# A nanobody against a DUF4911 protein

The target is a DUF4911 domain-containing protein from Desulfobulbaceae bacterium A2.

Target sequence: MHLQEIYLFVDRRRIGWLRFLLEGYEGLASLSTVSRETGLVRLCFPGQRDKELWGLLSDISQIISCGSCKT

Starting nanobody: QVQLVESGGGLVQPGGSLRLSCAASGFTFSDAAMNWYRQVPGQGLEWVTSIFPGGLPAYADSVKGRFTVSRDNPKSTVSLQMNSLKPEDTGVYYCMAYDTTGGGREHWGQGTQVTVSS

Here is the predicted structure of the unmutated complex.
């Protein structure tokens, strides 16, 4: 298994929700909080499943986006 | 007809900056994940960054803190601001739209060359 890591800036109030959702997706990705102040998180997942993750993130991006942090 | 056209590549010294743009047409831009990939000499195609619907950016570890991706949905453009460029950033940068309609389609641009000379 080849693991990939990506870094996201999310709404810090949504970090817990995102972690819960990912756990419900059979552990598609694990989430680590890098900086609570900025909402920076790291997702680690099997690299061959990147399109699956991109589809999920596309579906939920409005919910987890930090509208004032990145535009 | 789907089109993605990259621009803004060029030659820059280490530590310099470039701004790439990708102009898109022929699909619903606001629903697509917009991605930047690069082909680095001697290495395979490497994911660099994405910006998802809603404006959520994601970055590879190698570019985090140096690159900033953004999108302008009314203008159907995605931009990549590249700061603190290193020789290892040299490559052909491709814009890719991941359109989730119909099980996910990838639309690719033709690429723009970025060269960081030491």

Residues are numbered sequentially along each chain, not by an antibody scheme. All structures and binding effects here are computed, not measured.

The binder meets a helix and a strand. Its Trp47, Phe52 and Tyr98 surround the target's helical Trp54, and its Glu106 forms a salt bridge with the target's Lys51. Farther along the helix, binder Leu56 rests against target Ser61 and Ile64. At the strand, binder Tyr59 pairs backbone to backbone with target Tyr7.

Each round edits the best design so far and is compared with it.

## CDR2 and the helix

Q: G54I replaces a CDR2 glycine whose backbone hydrogen-bonds to the target's Ser65. Is predicted binding better or worse?

A: Better, and the edit is kept. Ile54 lies against the target's Ser61, Gln62 and Ser65, while binder Tyr37 gains hydrogen bonds to target Asp50 and Trp54. Covering more helix probably outweighs the lost backbone bond.

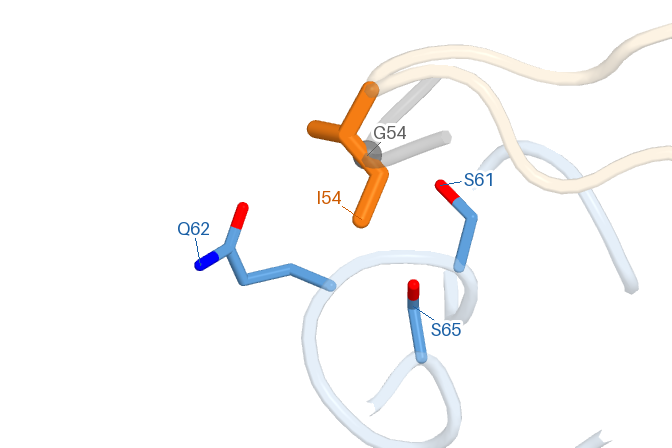
G54I beside target Ser61, Gln62 and Ser65, with the old side chain gray, the new orange and target residues blue. Dashes in these pictures mark polar contacts in a single prediction; the description keeps to bonds found in a majority of the models.

Q: Binder Ser50 grazes the target's Trp54, Ala58 skims its strand, and Tyr98 contacts its Lys51, Trp54 and Gly55. Is binding better after S50D/A58L/Y98F?

A: No, it is predicted to be far worse. No reliable pose emerges, so contacts cannot explain the loss. Burying aspartate's charge beside a tryptophan could be costly, but no edit is tested alone.

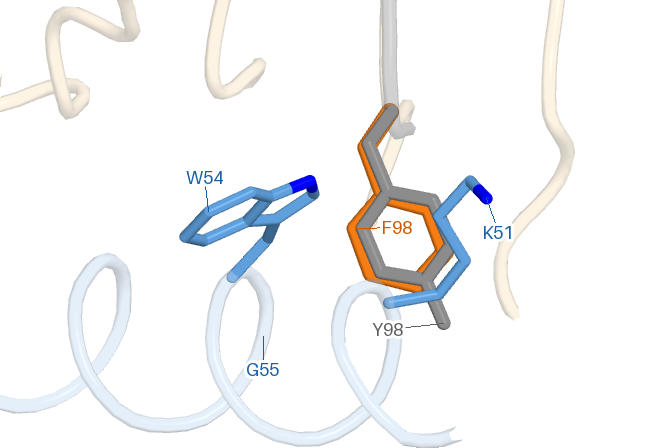
Y98F, overlaid on the earlier pose, with target Lys51, Trp54 and Gly55.

Q: Binder Phe52 touches the target's Trp54, Leu57 and Ser58, and Glu106 pairs with its Lys51. "F52W/E106D would impair recognition." True?

A: True, and severely, in the prediction. The variant cannot be placed with confidence. Both edits preserve chemical character but change size, so tryptophan may crowd the helix, or aspartate may fall short of the lysine.

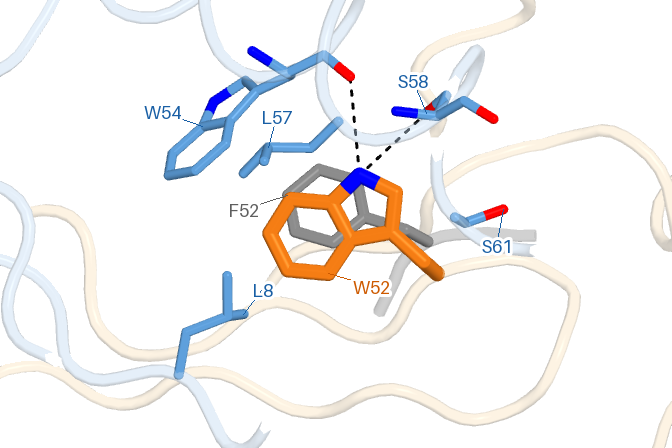
F52W with target Leu8, Trp54, Leu57, Ser58 and Ser61.

Q: Binder Asp31 in CDR1 has no lasting contact, Ser50 grazes the target's Trp54, and Ile54 covers its Ser61, Gln62 and Ser65. Would D31R/S50V/I54G bind more weakly or more strongly?

A: More strongly, by prediction, and the edits carry forward. Val50 nestles against the target's Trp54, which gains a hydrogen bond from binder Asn35 and loses the one from Tyr37. Arg31 makes no lasting contact, and the restored Gly54 only brushes the helix. Nonpolar valine against the indole ring is a plausible source of the gain, though it is not isolated.

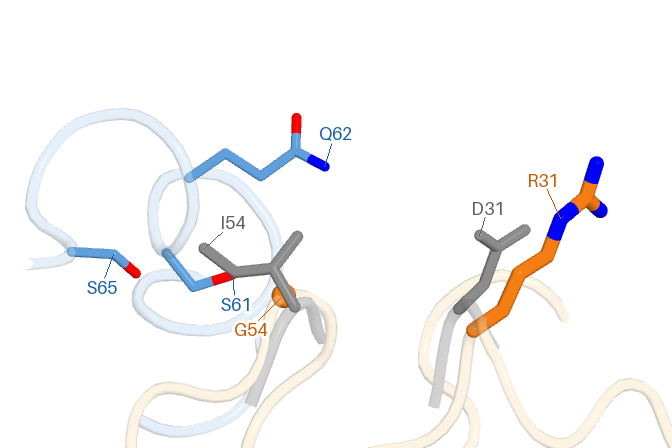
I54G and D31R, with target Ser61, Gln62 and Ser65.

## CDR3 and CDR2 along the helix

Q: E106P replaces the CDR3 glutamate that forms the salt bridge with the target's Lys51. Is affinity likely to rise or fall?

A: It is predicted to fall sharply. Pro106 has no consistent contact with the target. Losing the charge pair probably matters, and proline may also distort the loop.

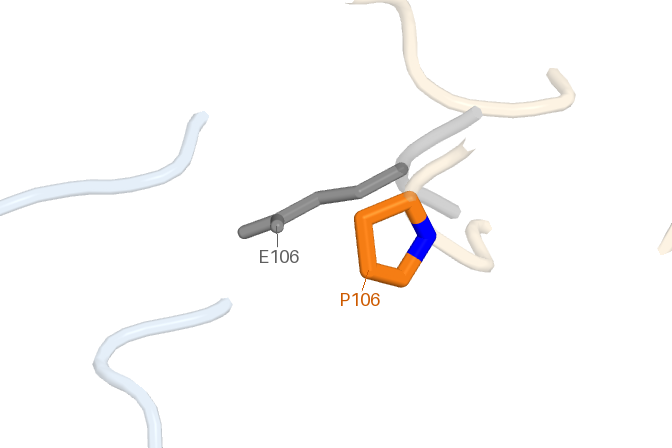
E106P, with the old binder overlaid on the new pose and no target residue near enough to draw.

Q: Binder Leu56 contacts the target's Leu8, Ser61 and Ile64, Tyr59 pairs with its Tyr7 backbone, and Met96 grazes its Lys51. Does L56W/Y59V/M96W bind better or worse?

A: Far worse, as modelled. Yet Trp56 adds contact with target Leu57 and a hydrogen bond to the target's Phe9 backbone, Val59 keeps the pairing, and Trp96 reaches target Lys51 and Trp54. These contacts do not explain the drop, though the bulky rings may fit poorly.

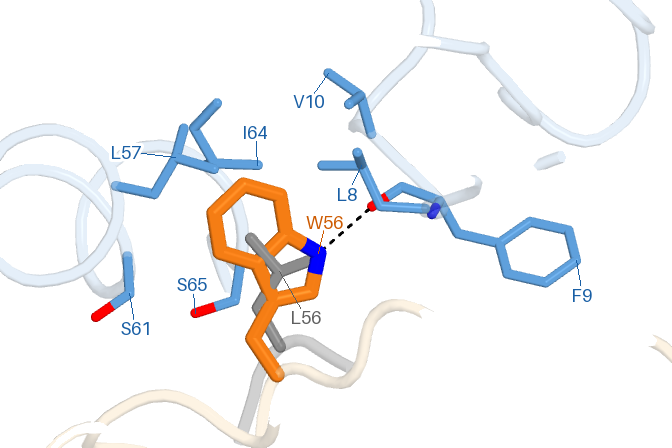
L56W with target Leu8, Phe9, Val10, Leu57, Ser61 and Ile64.

Q: Thr100 in CDR3 only brushes the target's Gly55. Is binding better after T100R?

A: Yes, it is predicted to improve, and the edit stays. Arg100 lies over the target's Gly55, hydrogen-bonds to that residue's backbone and forms a salt bridge with target Asp59. The long, positive side chain apparently reaches an acid that threonine cannot.

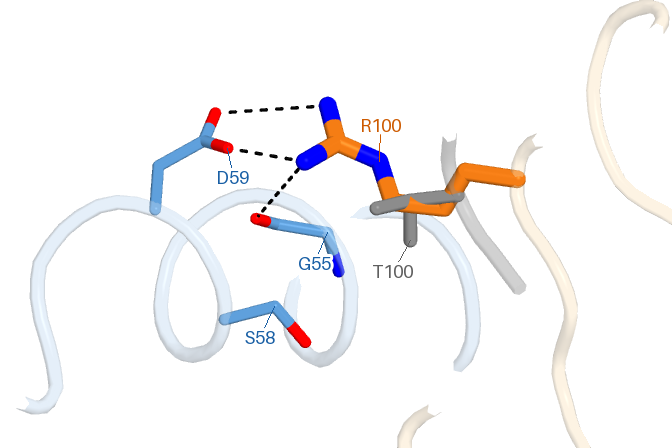
T100R with target Gly55, Ser58 and Asp59.

Q: Binder Leu56 sits between the target's strand, at Leu8, and its helix, at Ser61 and Ile64. "L56F would impair recognition." True?

A: True, with a large predicted loss. Phe56 keeps target Leu8 and Ile64 and adds Phe9 and Val10, but leaves Ser61. Since the tryptophan variant also fares badly, this groove probably suits leucine's shape better than an aromatic ring.

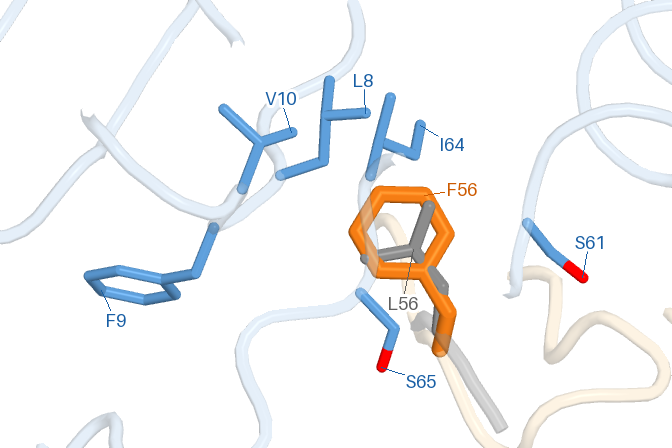
L56F with target Leu8, Phe9, Val10, Ser61, Ile64 and Ser65.

Q: Binder Val50 and Tyr98 both touch the target's Trp54, and Tyr98 also meets its Lys51. Would V50L/Y98Q bind more weakly or more strongly?

A: Much more weakly, the prediction says, and without a dependable pose. Leucine may overfill valine's space, or glutamine may be a poor substitute for a broad ring.

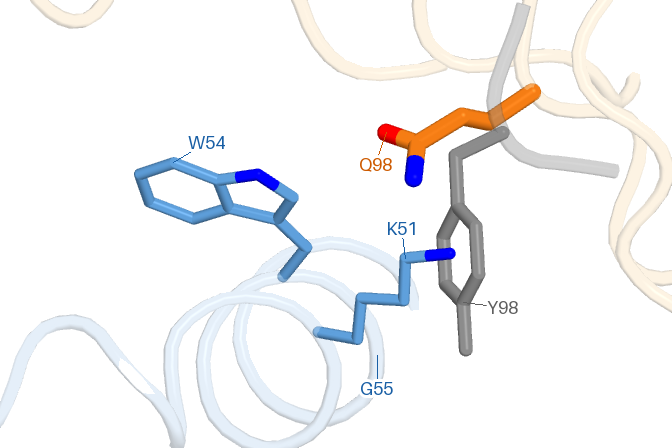
Y98Q with target Lys51, Trp54 and Gly55.

## The strand edge and the helix face

Q: Binder Pro57 skims the target's Tyr7, Leu8 and Phe9, while Arg100 engages its Gly55 and Asp59. Is P57L/R100H likely to gain or lose affinity?

A: A gain is predicted, and both edits are kept. Binder Leu57 forms a backbone hydrogen bond with the target's Phe9. His100 stays against target Gly55 and hydrogen-bonds to Asp59 in place of the salt bridge. Binder Gly54, Leu56 and Ala58 also gain contacts. Unlike proline, leucine has a backbone NH, which may help extend the strand pairing, but neither edit is isolated.

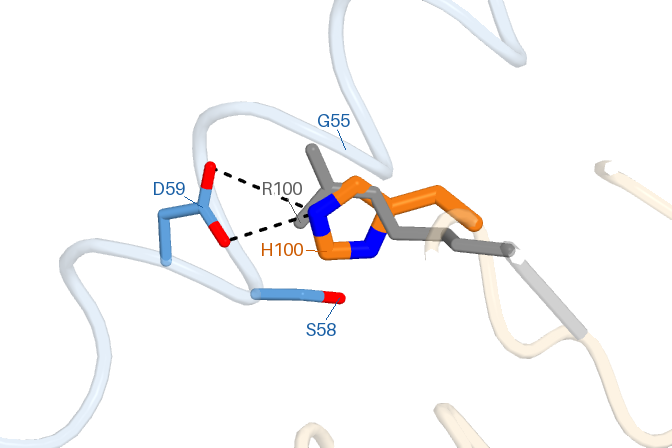
R100H with target Gly55, Ser58 and Asp59.

Q: Y98K replaces the binder ring that lies against the target's Lys51 and Trp54. Is binding better or worse?

A: Predicted binding is far worse. Lys98 finds no stable contact, and binder Asn35 loses its hydrogen bond to the target's Trp54. Lysine lacks the flat surface and may be repelled by target Lys51. Even the phenylalanine variant fares badly, albeit with other edits, so tyrosine itself may matter.

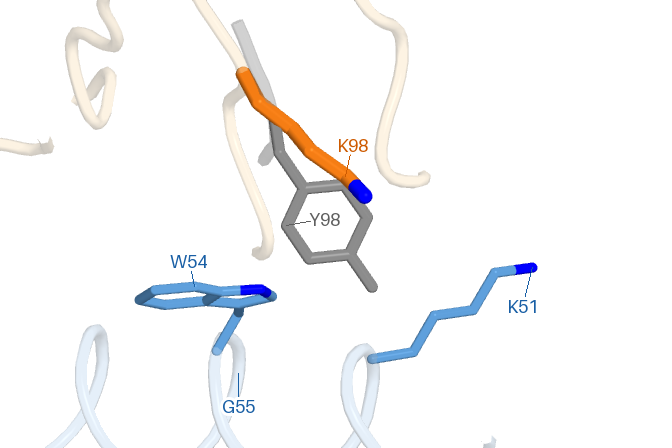
Y98K with target Lys51, Trp54 and Gly55.

Q: Binder Phe52 covers the target's Trp54, Leu57 and Ser58, Leu56 fills the groove by its Leu8 and Ile64, and binder Leu57 pairs with its Phe9. Is binding better after F52R/L56I/L57P?

A: No, the computed result is far worse, and the binder sits differently. Arg52 merely brushes target Ser58 and Asp59, while Ile56 and Pro57 make no lasting contact. Disturbing the hydrophobic core and strand pairing together probably dislodges CDR2.

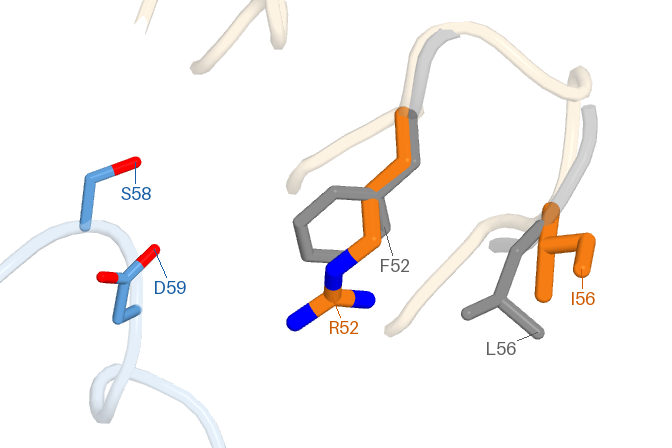
L56I and F52R, with the old binder overlaid on the new pose, near target Ser58 and Asp59.

Q: Binder Ala33 grazes the target's Trp54 and Ser58, Pro53 rests on its Ser58, and binder Leu57 pairs with its Phe9. "A33M/P53Q/L57M would impair recognition." True?

A: True, and the predicted loss is large. Met57 keeps the backbone bond, and Gln53 hydrogen-bonds to target Ser58. Met33 reaches the target's Trp54, but binder Asn35 and Val50 lose their hold on it. Methionine may displace these neighbors, or CDR2 may need proline's rigidity.

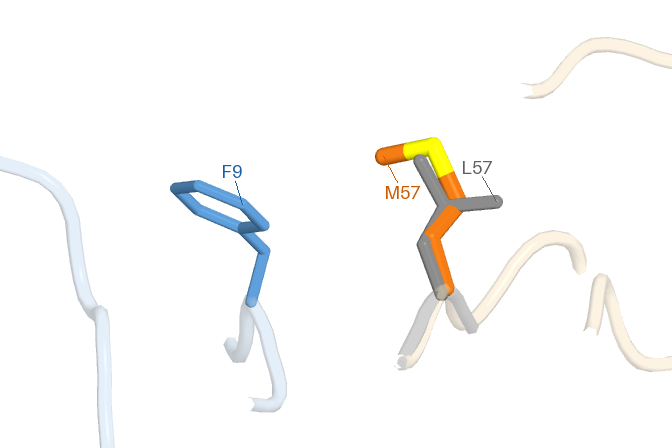
L57M with target Phe9.

Q: Binder Ala33 grazes the target's Trp54 and Ser58, Asn35 hydrogen-bonds to that tryptophan, and Tyr98 lies against it and target Lys51. Would A33Y/N35R/Y98L bind more weakly or more strongly?

A: Far more weakly, by prediction, with no trustworthy pose. Larger CDR1 side chains may crowd the tryptophan, though losing binder Tyr98 could be enough.

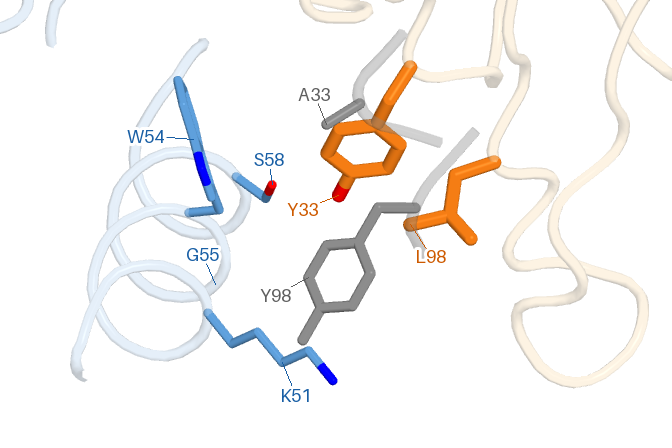
A33Y and Y98L with target Lys51, Trp54, Gly55 and Ser58.

Q: Binder Tyr59 pairs with the target's Tyr7 backbone and touches its Phe9. Is Y59W likely to gain or lose affinity?

A: Neither; predicted affinity holds about level, and the edit is not kept. Trp59 preserves both interactions and reaches target Lys70, while binder Leu57 loses its backbone bond to target Phe9. The gain and loss may offset each other.

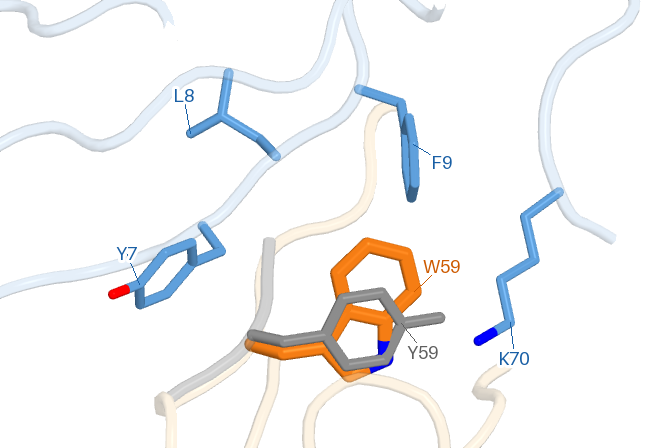
Y59W with target Tyr7, Leu8, Phe9 and Lys70.

Q: Binder Pro53 rests on the target's Ser58, and Glu106 pairs with its Lys51. Does P53Q/E106Q bind better or worse?

A: Far worse, as computed. Gln53 only skims target Ser58 and Ser61, and neutral Gln106 loses touch with the target. This again suggests that the salt bridge matters, although P53Q may contribute.

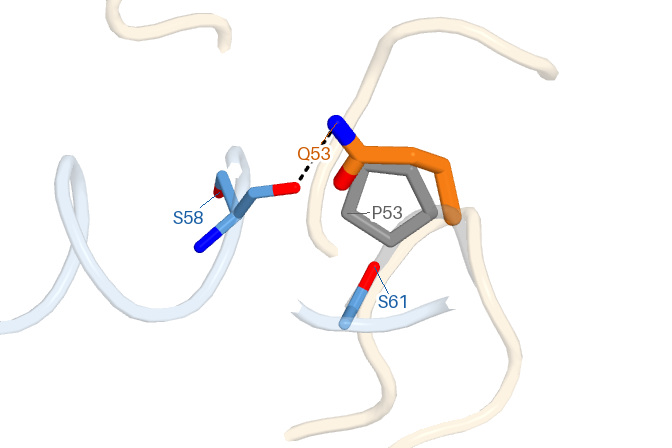
P53Q with target Ser58 and Ser61.

## What the target wants

The best design overall comes from the P57L/R100H round and differs from the start by D31R/S50V/P57L/T100H. It is predicted to bind far better than the start, with a confidently modelled interface.

Final nanobody: QVQLVESGGGLVQPGGSLRLSCAASGFTFSRAAMNWYRQVPGQGLEWVTVIFPGGLLAYADSVKGRFTVSRDNPKSTVSLQMNSLKPEDTGVYYCMAYDHTGGGREHWGQGTQVTVSS

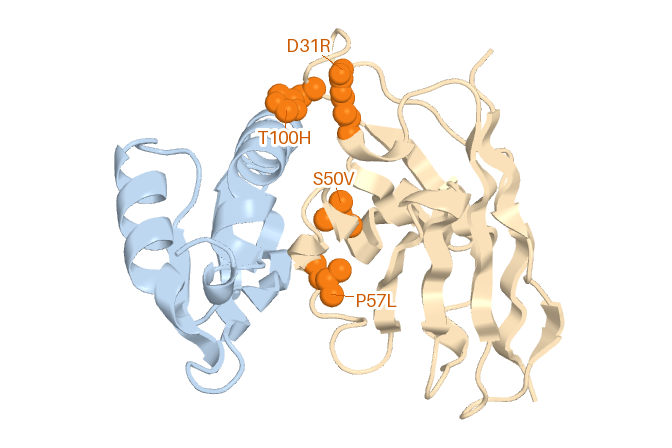
The final complex, with the target pale blue, the binder pale orange and side chains changed from the start as orange spheres.

The predictions favor a close fit around the target's Trp54, made by binder Trp47, Val50, Phe52 and Tyr98, with a hydrogen bond from Asn35. They favor glutamate at binder position 106 for target Lys51, and arginine or histidine at 100 for target Asp59.

In CDR2, they favor proline at 53, leucine at 56 between helix and strand, and backbone pairing from 57 and 59 to the target's Phe9 and Tyr7. Binder position 59 accepts tyrosine or tryptophan, and 54 accommodates glycine or isoleucine.

The changes to avoid, on these predictions, are an aromatic ring at binder position 56 and replacement of Tyr98 or Glu106. Enlarging binder residues 33, 35 or 52 also looks risky, though that evidence comes only from combined edits.